The target is a bacterial hemerythrin-like domain-containing protein, possibly a single domain of a longer chain.

Target sequence: MSMMLDKLHQEHINITKLIDVLEKQINSYQENGSINLQLIRDISDYIIHYPDLYHHPKEDLVFELLRHKDKQIEPVINRLLNDHKILYESATSLSRELNRLKDSSNAEILVKQLKNYIALSRSHMDVEEAILFPRAKELLTENDWQQVETGFNYVEDPVFGKVIYKQYENILNSIIDDETG

The site is a helical face mixing nonpolar and acidic side chains, including the target's D52, L53, Y54, P57, D60 and E64, beside loops carrying its F152 and Y168. The binder is a 93-residue minibinder.

Starting sequence: MTKKSLIEVYEKQKNRLSNKVPLAQKSINKKSPEEKKDAKKEIKQLKKIIKALEELLKSLKKGDDELPKSYKYYIKKYKKAQKEYAEVVWKRR

Predicted starting complex, target first:
């Protein structure tokens, strides 16, 4: 029961760390035109491969199960399920812009897209943590949580897990620098 | 109620993955030979997940409101395909 919510919460902590890195890149670009495109490409690659494929589907099932337990929360559930679609579309648009850009000299469209992604992602997770997760903890039964566990793998996070993948080395270094800087 | 929730979620997941395949195929021509090899492996694994979801959904849509006996078999196939996809994507160099 609470173990699944603890995992989802930890995934939100991990995503927030990456969003903080993205925000610092935006600030650097606005202050001095400096932006690390490869770091943003690595974070974008993470986003389209982990949260969308392994985090959101678990939440989708929790929310669909909760919908049948609390009809008054259904409008919030509908918004959050729609947010998962918009977040996927936003991440896809980021990936396309990153593929179009040759260098950092004209990154204004990318920065606007990053701002929109960051704002939506933070607002989305805030509502989940403040409203949906507490309600799910209260109303979902052990059988409901077992259905979520049965339906989805635990897949270890490729950045924050025990295995360090070389393709995400820049992300890890950026997070370490932030925590010490 | 549970069965309906599962169908809804796995349909969304199938749609997400189906949208990724054309995007991956479109970008493949501009990649190096090693990157093309990795991209082809990723696309193959995406298609395996999609096929496993199609079979899972077909099983779920049969019969009454109860989960079919075959659900455990098909969910195991889907979960295996998802794990293999993660290995292909994150163990590439």
């Amino acid at each position: 029961m609470s173990m699944m919510l603890d995992k989802l919460h930890q995934e939100h902590i991990n995503i927030t760390k990456l969003i903080d890195v993205l925000e610092k890149q935006i600030n650097s670009y606005q202050e001095n035109g400096s932006i690390n495109l490869q770091l943003i490409r690595d974070i974008s690659d993470y986003i389209i491969h982990y949260p969308d494929l392994y985090h959101h589907p678990k939440e989708d099932l929790v929310f669909e199960l909760l919908r049948h337990k609390d009809k008054q929360i259904e409008p919030v559930i509908n918004r959050l399920l729609n947010d998962h679609k918009i977040l996927y579309e936003s991440a896809t648009s980021l990936s396309r812009e990153l593929n179009r850009l040759k260098d950092s000299s004209n990154a204004e469209i990318l920065v606007k897209q990053l701002k929109n992604y960051i704002a939506l992602s933070r607002s989305h997770m805030d509502v989940e943590e403040a409203i949906l997760f507490p309600r799910a903890k209260e109303l979902l039964t052990e059988n409901d949580w077992q259905q979520v566990e049965t339906g989805f793998n635990y897949v270890e996070d490729p950045v924050f897990g025990k295995v360090i993948y070389k393709q995400y080395e820049n992300i890890l270094n950026s997070i370490i620098d932030d925590e010490t800087g | 109620m549970t069965k309906k929730s599962l169908i809804e979620v796995y349909e969304k997941q199938k749609n997400r993955l189906s949208n990724k395949v054309p995007l991956a195929q479109k970008s493949i021509n501009k990649k190096s030979p090693e990157e093309k090899k990795d991209a082809k492996k990723e696309i193959k694994q995406l298609k395996k997940i999609i096929k496993a979801l199609e079979e899972l959904l077909k099983s779920l849509k049969k019969g009454d409101d109860e989960l079919p006996k075959s659900y455990k078999y098909y969910i195991k196939k889907y979960k295996k395909a998802q794990k293999e996809y993660a290995e292909v994507v994150w163990k590439r160099r």

All structures and changes in binding here are computed, and none is confirmed by measurement. Mutations are always in the binder, and each mutant is compared with the parent sequence, the best design so far.

## Mutant 1

What does Q13->G + Y78->M + K91->H do?

Result: The mutant is a much poorer predicted binder. Q13, in the binder's first helix, hydrogen-bonds to the target's L53 backbone and rests on its P57. Glycine does neither and tends to weaken helices, making it the likeliest culprit. M78 remains marginal, while H91 gains contact with target Y165.

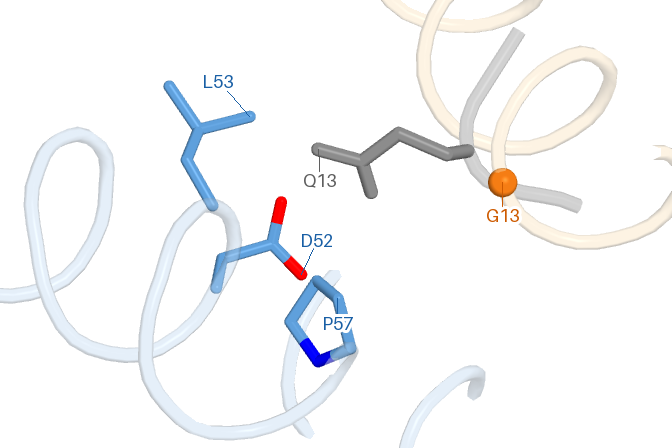
Q13->G near target D52, L53 and P57, with the old side chain gray, the new orange and the target blue. These views use one predicted model apiece and draw its polar contacts as dashes; the discussion ignores those that don't recur across predictions.

## Mutant 2

Does K12->R + K79->R change anything?

Result: It comes out about level in the prediction. R12 keeps the salt bridge to target E64, adds another to D60 and reaches L81. R79, in the third helix, adds a hydrogen bond to the target's F152 backbone. These extra contacts bring no evident gain.

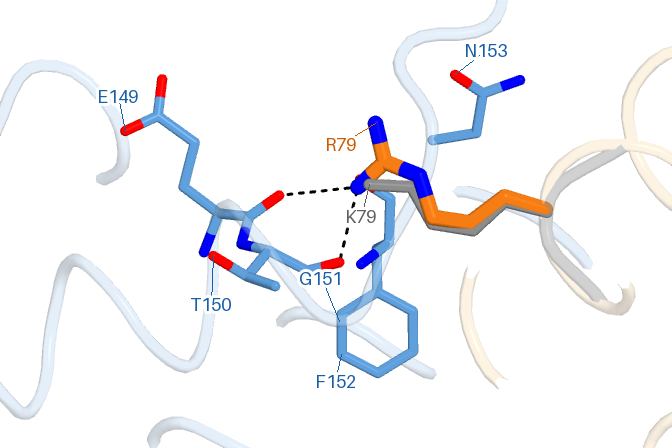
K79->R beside target E149 through N153.

## Mutant 3

How does K12->R + L23->F fare?

Result: This is a better predicted binder and becomes the parent sequence. R12 again pairs with target E64 and touches L81. Where L23 only grazed target T92, the larger phenylalanine lies against I48, T92 and S95. That added coverage may explain the gain, though neither mutation is tested alone.

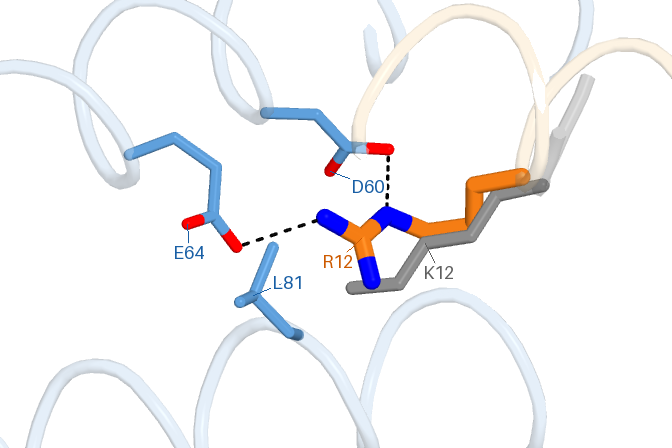
K12->R with target D60, E64 and L81.

## Mutant 4

What follows from S5->I + K30->Y + K91->V?

Result: It comes out ahead in the prediction, and all three mutations carry forward. I5 trades serine's hydrogen bond to target H68 for packing against E64, L65 and H68. Y30 reaches target N99, where lysine had no stable partner, and V91's backbone bonds to target Q167. More contact at both ends of the first helix plausibly helps.

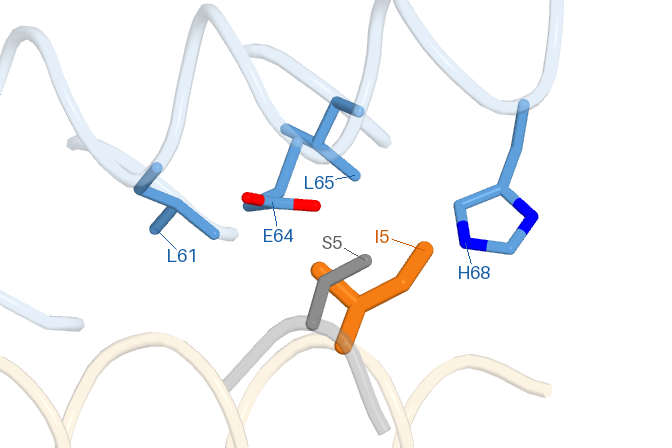
S5->I among target L61, E64, L65 and H68.

## Mutant 5

What about F23->Q + Y78->F?

Result: By the model, it is about as likely to bind, so the parent sequence stays. Q23 gives up phenylalanine's packing and only brushes target Y88, T92 and R96, while F78 settles against target F152. Either these changes offset each other or position 23 does not need a ring.

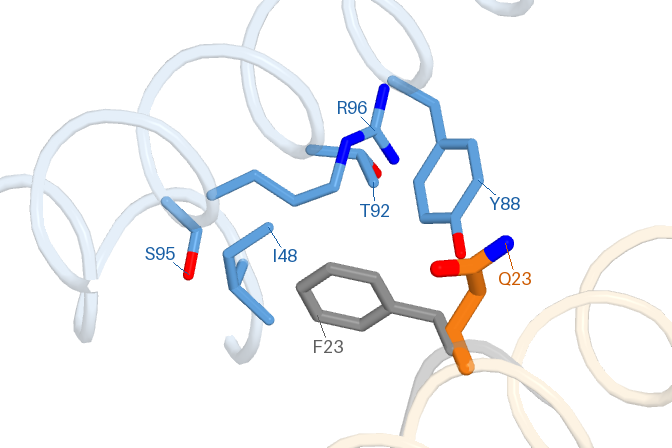
F23->Q near target I48, Y88, T92 and R96.

## Mutant 6

Where does E8->K + K79->R + W90->L land?

Result: It falls behind in the prediction. W90, in the binder's tail, nestles among target H49, Y50, Y54, P158, Y165 and Y168, hydrogen-bonding to the last. Leucine keeps only H49 from that pocket, probably the main cost. K8 pairs with target E64 but approaches the positive R67, and R79 loses a backbone bond to target N153.

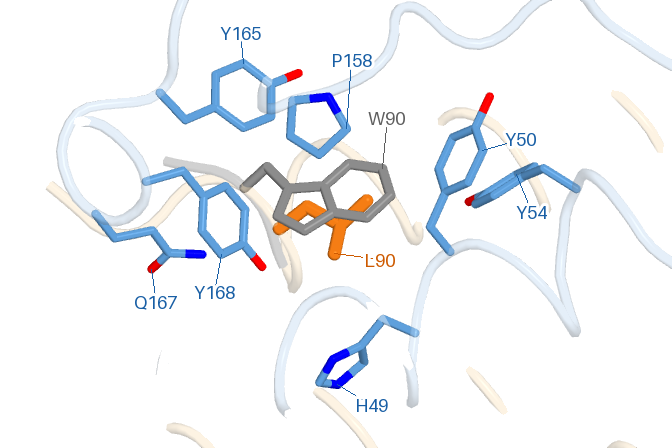
W90->L among target H49, Y50, Y54, Y165 and Y168.

## Mutant 7

What happens with Y10->R + K20->W + F23->L?

Result: The mutant is less likely to bind, by the model. W20 spreads over target I48, H49, L53 and Y88 but forfeits lysine's salt bridge to D52, and L23 retains only target T92. R10 keeps the bond to the target's G151 backbone. Lost polar pairing and thinner packing may both contribute.

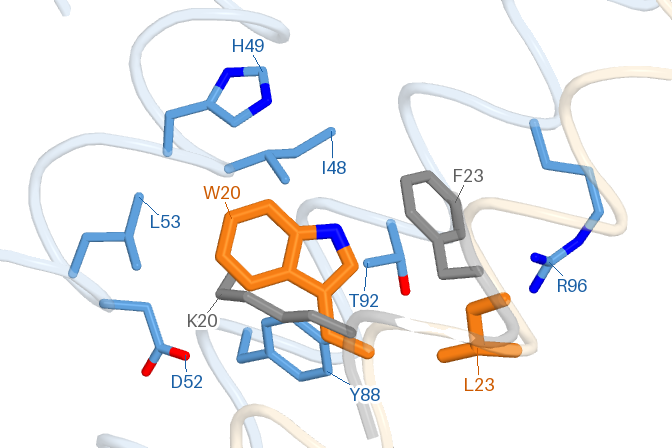
K20->W + F23->L near target I48, D52, Y88 and T92.

## Mutant 8

How do the nonpolar swaps V9->L + Y85->I + V91->L compare?

Result: They give a much poorer predicted binder. L9 loses target E64, I85 scarcely reaches the target L53 and Y54 that tyrosine covered, and L91 loses the backbone bond to target Q167. Binder I5, L6 and E8 also shed contacts, suggesting a looser fit overall.

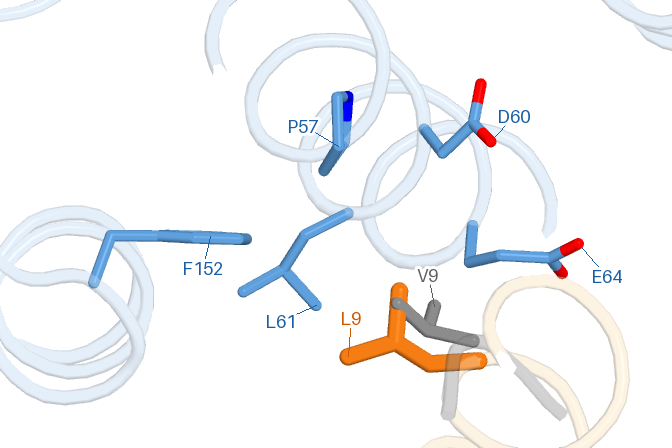
V9->L near target D60, L61 and E64.

## Mutant 9

What do two tyrosines, Q13->Y + I75->Y, bring?

Result: The mutant comes out far behind in the prediction. Y13 adds packing on target L53 and F152, and Y75 bonds to the backbone of target F152 and N153. Meanwhile binder K79 loses its contacts with target T150, F152 and N153, so the rings may displace an existing attachment.

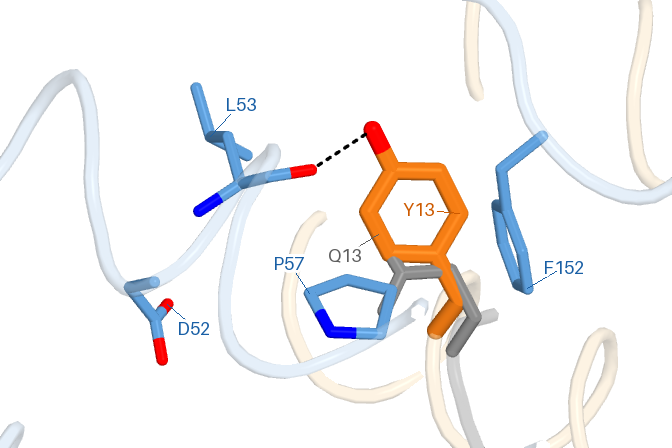
Q13->Y with target D52, L53, P57 and F152.

## Mutant 10

What is the effect of T2->S + F23->M + Y78->E?

Result: By the model, it is much less likely to bind. M23 touches only target T92, while S2 and E78 lose already faint contacts. Placing a charge near target F152, where an aromatic ring sat, may be costly, but the direct contacts hardly explain so large a drop.

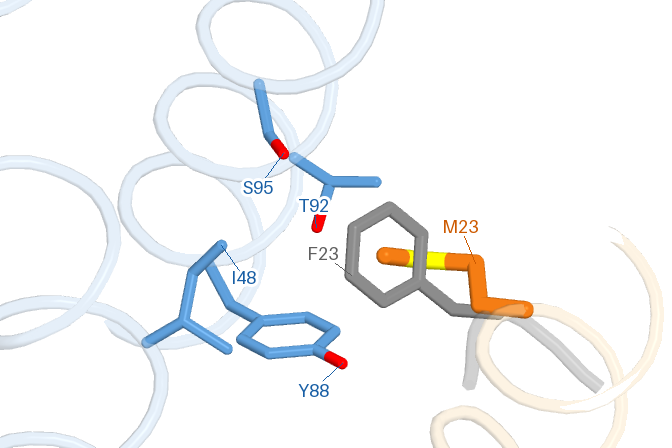
F23->M near target I48, T92 and S95.

## Mutant 11

How does E8->M + R16->W + K79->T turn out?

Result: It is a poorer predicted binder. R16 forms salt bridges with target D52 and D60, whereas tryptophan abandons both for target K85 and Y88, probably a bad trade on this acidic patch. The shorter T79 loses the bond to the target's T150 backbone. M8 still lies against target E64.

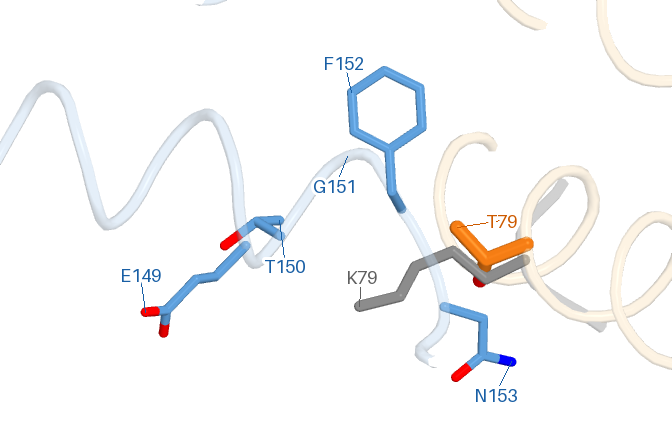
K79->T beside target T150, F152 and N153.

## Mutant 12

What comes of Q13->M + I75->Q + Y85->N?

Result: This one comes out behind in the prediction. M13 lies against target L53 and P57 but loses glutamine's bond to the D52 backbone. Q75 and N85 exchange packing for hydrogen bonds to target T150 and Y54, respectively. Those bonds may not repay the lost nonpolar contact.

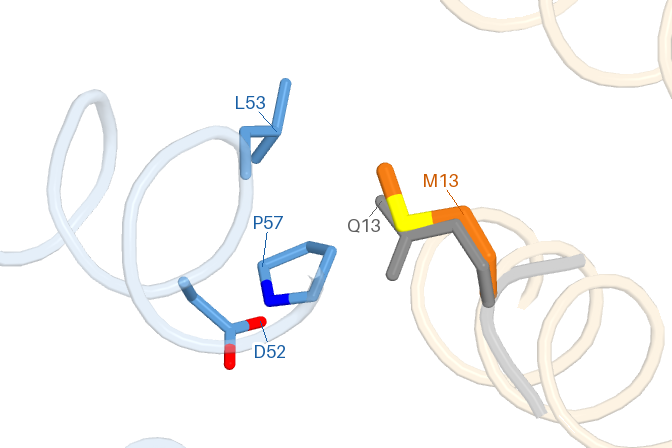
Q13->M near target D52, L53 and P57.

## Mutant 13

Where does L6->Y + Q13->V + W90->Y leave us?

Result: The mutant is far less likely to bind, by the model. Y6 leaves target L61 for Q147, and V13 keeps target P57 but no hydrogen bond. Y90 fills much of tryptophan's pocket yet loses target Y54 and the bond to Y168. Three parts of the interface change together, so the blame cannot be assigned.

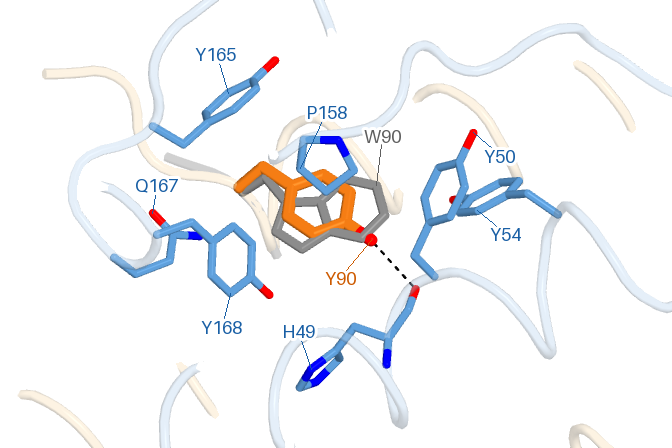
W90->Y among target H49, Y50, Y54 and Y168.

## Mutant 14

What does Y30->L + Q82->W do?

Result: It is a much poorer predicted binder. L30 still touches target N99, which points toward position 82 in the third helix. There, glutamine hydrogen-bonds with the target's L53 backbone and Y54. Tryptophan loses both bonds and leans on target L53 and Y154, apparently too bulky for this polar role.

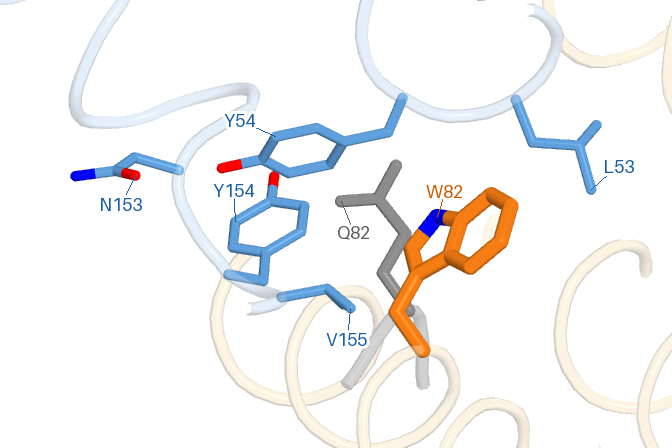
Q82->W near target L53, Y54 and Y154.

## Mutant 15

How does E8->K + K20->H + Y85->V compare?

Result: The prediction is essentially unchanged. K8 again gains a salt bridge to target E64 while nearing R67. H20 gives up the bridge to target D52 but hydrogen-bonds to Y88, and V85 retains target L53. That bridge therefore seems replaceable, at least in this combination.

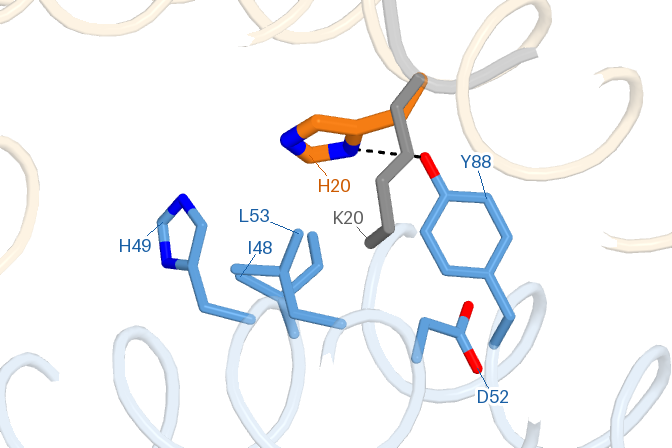
K20->H with target I48, D52 and Y88.

## Mutant 16

And what of V9->Y + K20->H + F23->Q?

Result: It is more likely to bind, by the model, and becomes the parent sequence. Y9 keeps valine's contacts with target D60 and L61, leaves E64, and both covers P57 and bonds to its backbone. H20 hydrogen-bonds to target D52, and Q23 to target R96. Those two mutations each appeared in a neutral mutant, so Y9 is a plausible, unproven source of the gain.

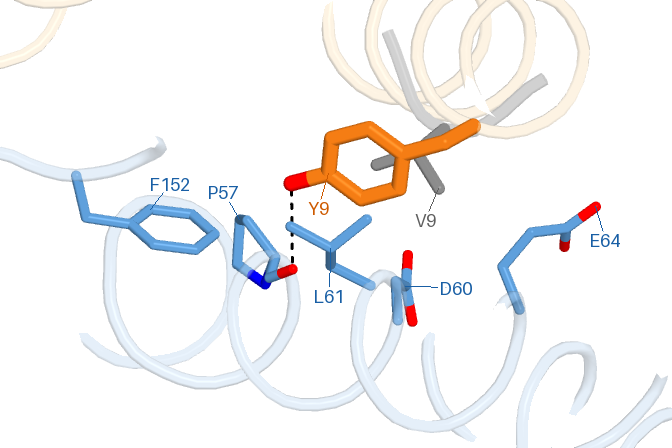
V9->Y with target P57, D60, L61 and E64.

## Mutant 17

What happens with Y9->E + R12->M + R16->K?

Result: It comes out far behind in the prediction. E9 puts a negative charge beside target D60, M12 loses the salt bridge to target E64, and K16 loses those to target D52 and D60. Together they likely spoil the charge match with this acidic helix.

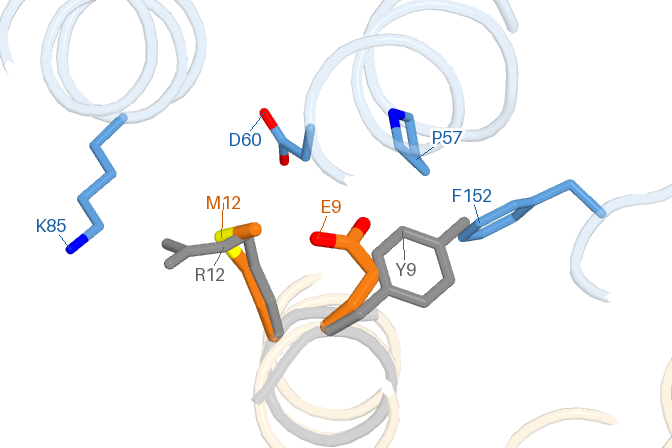
Y9->E + R12->M near target P57, D60, K85 and F152, with the old binder laid onto the new pose.

## What the target wants

The best design is mutant 16, a far better predicted binder than the start, with a confidently modelled interface. It carries S5->I + V9->Y + K12->R + K20->H + L23->Q + K30->Y + K91->V.

Final sequence: MTKKILIEYYERQKNRLSNHVPQAQKSINYKSPEEKKDAKKEIKQLKKIIKALEELLKSLKKGDDELPKSYKYYIKKYKKAQKEYAEVVWVRR

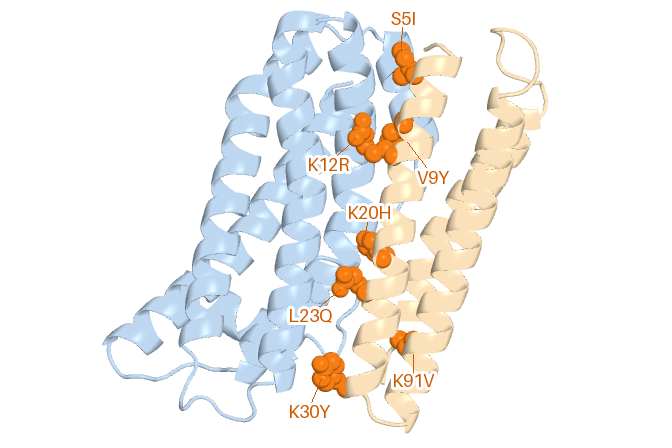
The final complex, target pale blue and binder pale orange, with side chains that differ from the start as orange spheres.

Because mutations come in groups, preferences at single positions remain inferences. Along the binder's first helix, the predictions favor arginines at 12 and 16 facing target D52, D60 and E64, with nonpolar I5 against target L65 and aromatic Y9 over target P57 and L61. They favor glutamine at 13, since every mutant replacing it falls behind. Position 20 accepts lysine or histidine, both able to hydrogen-bond, and 23 accepts phenylalanine or glutamine.

In the third helix and tail, the predictions favor a long basic side chain at 79 along the target's T150 to N153 backbone, glutamine at 82 beside target L53 and Y54, and tryptophan at 90 in the aromatic pocket. They disfavor shrinking W90, crowding positions 13 and 82 with rings, and removing positive charge or adding negative charge opposite the target's acidic patch.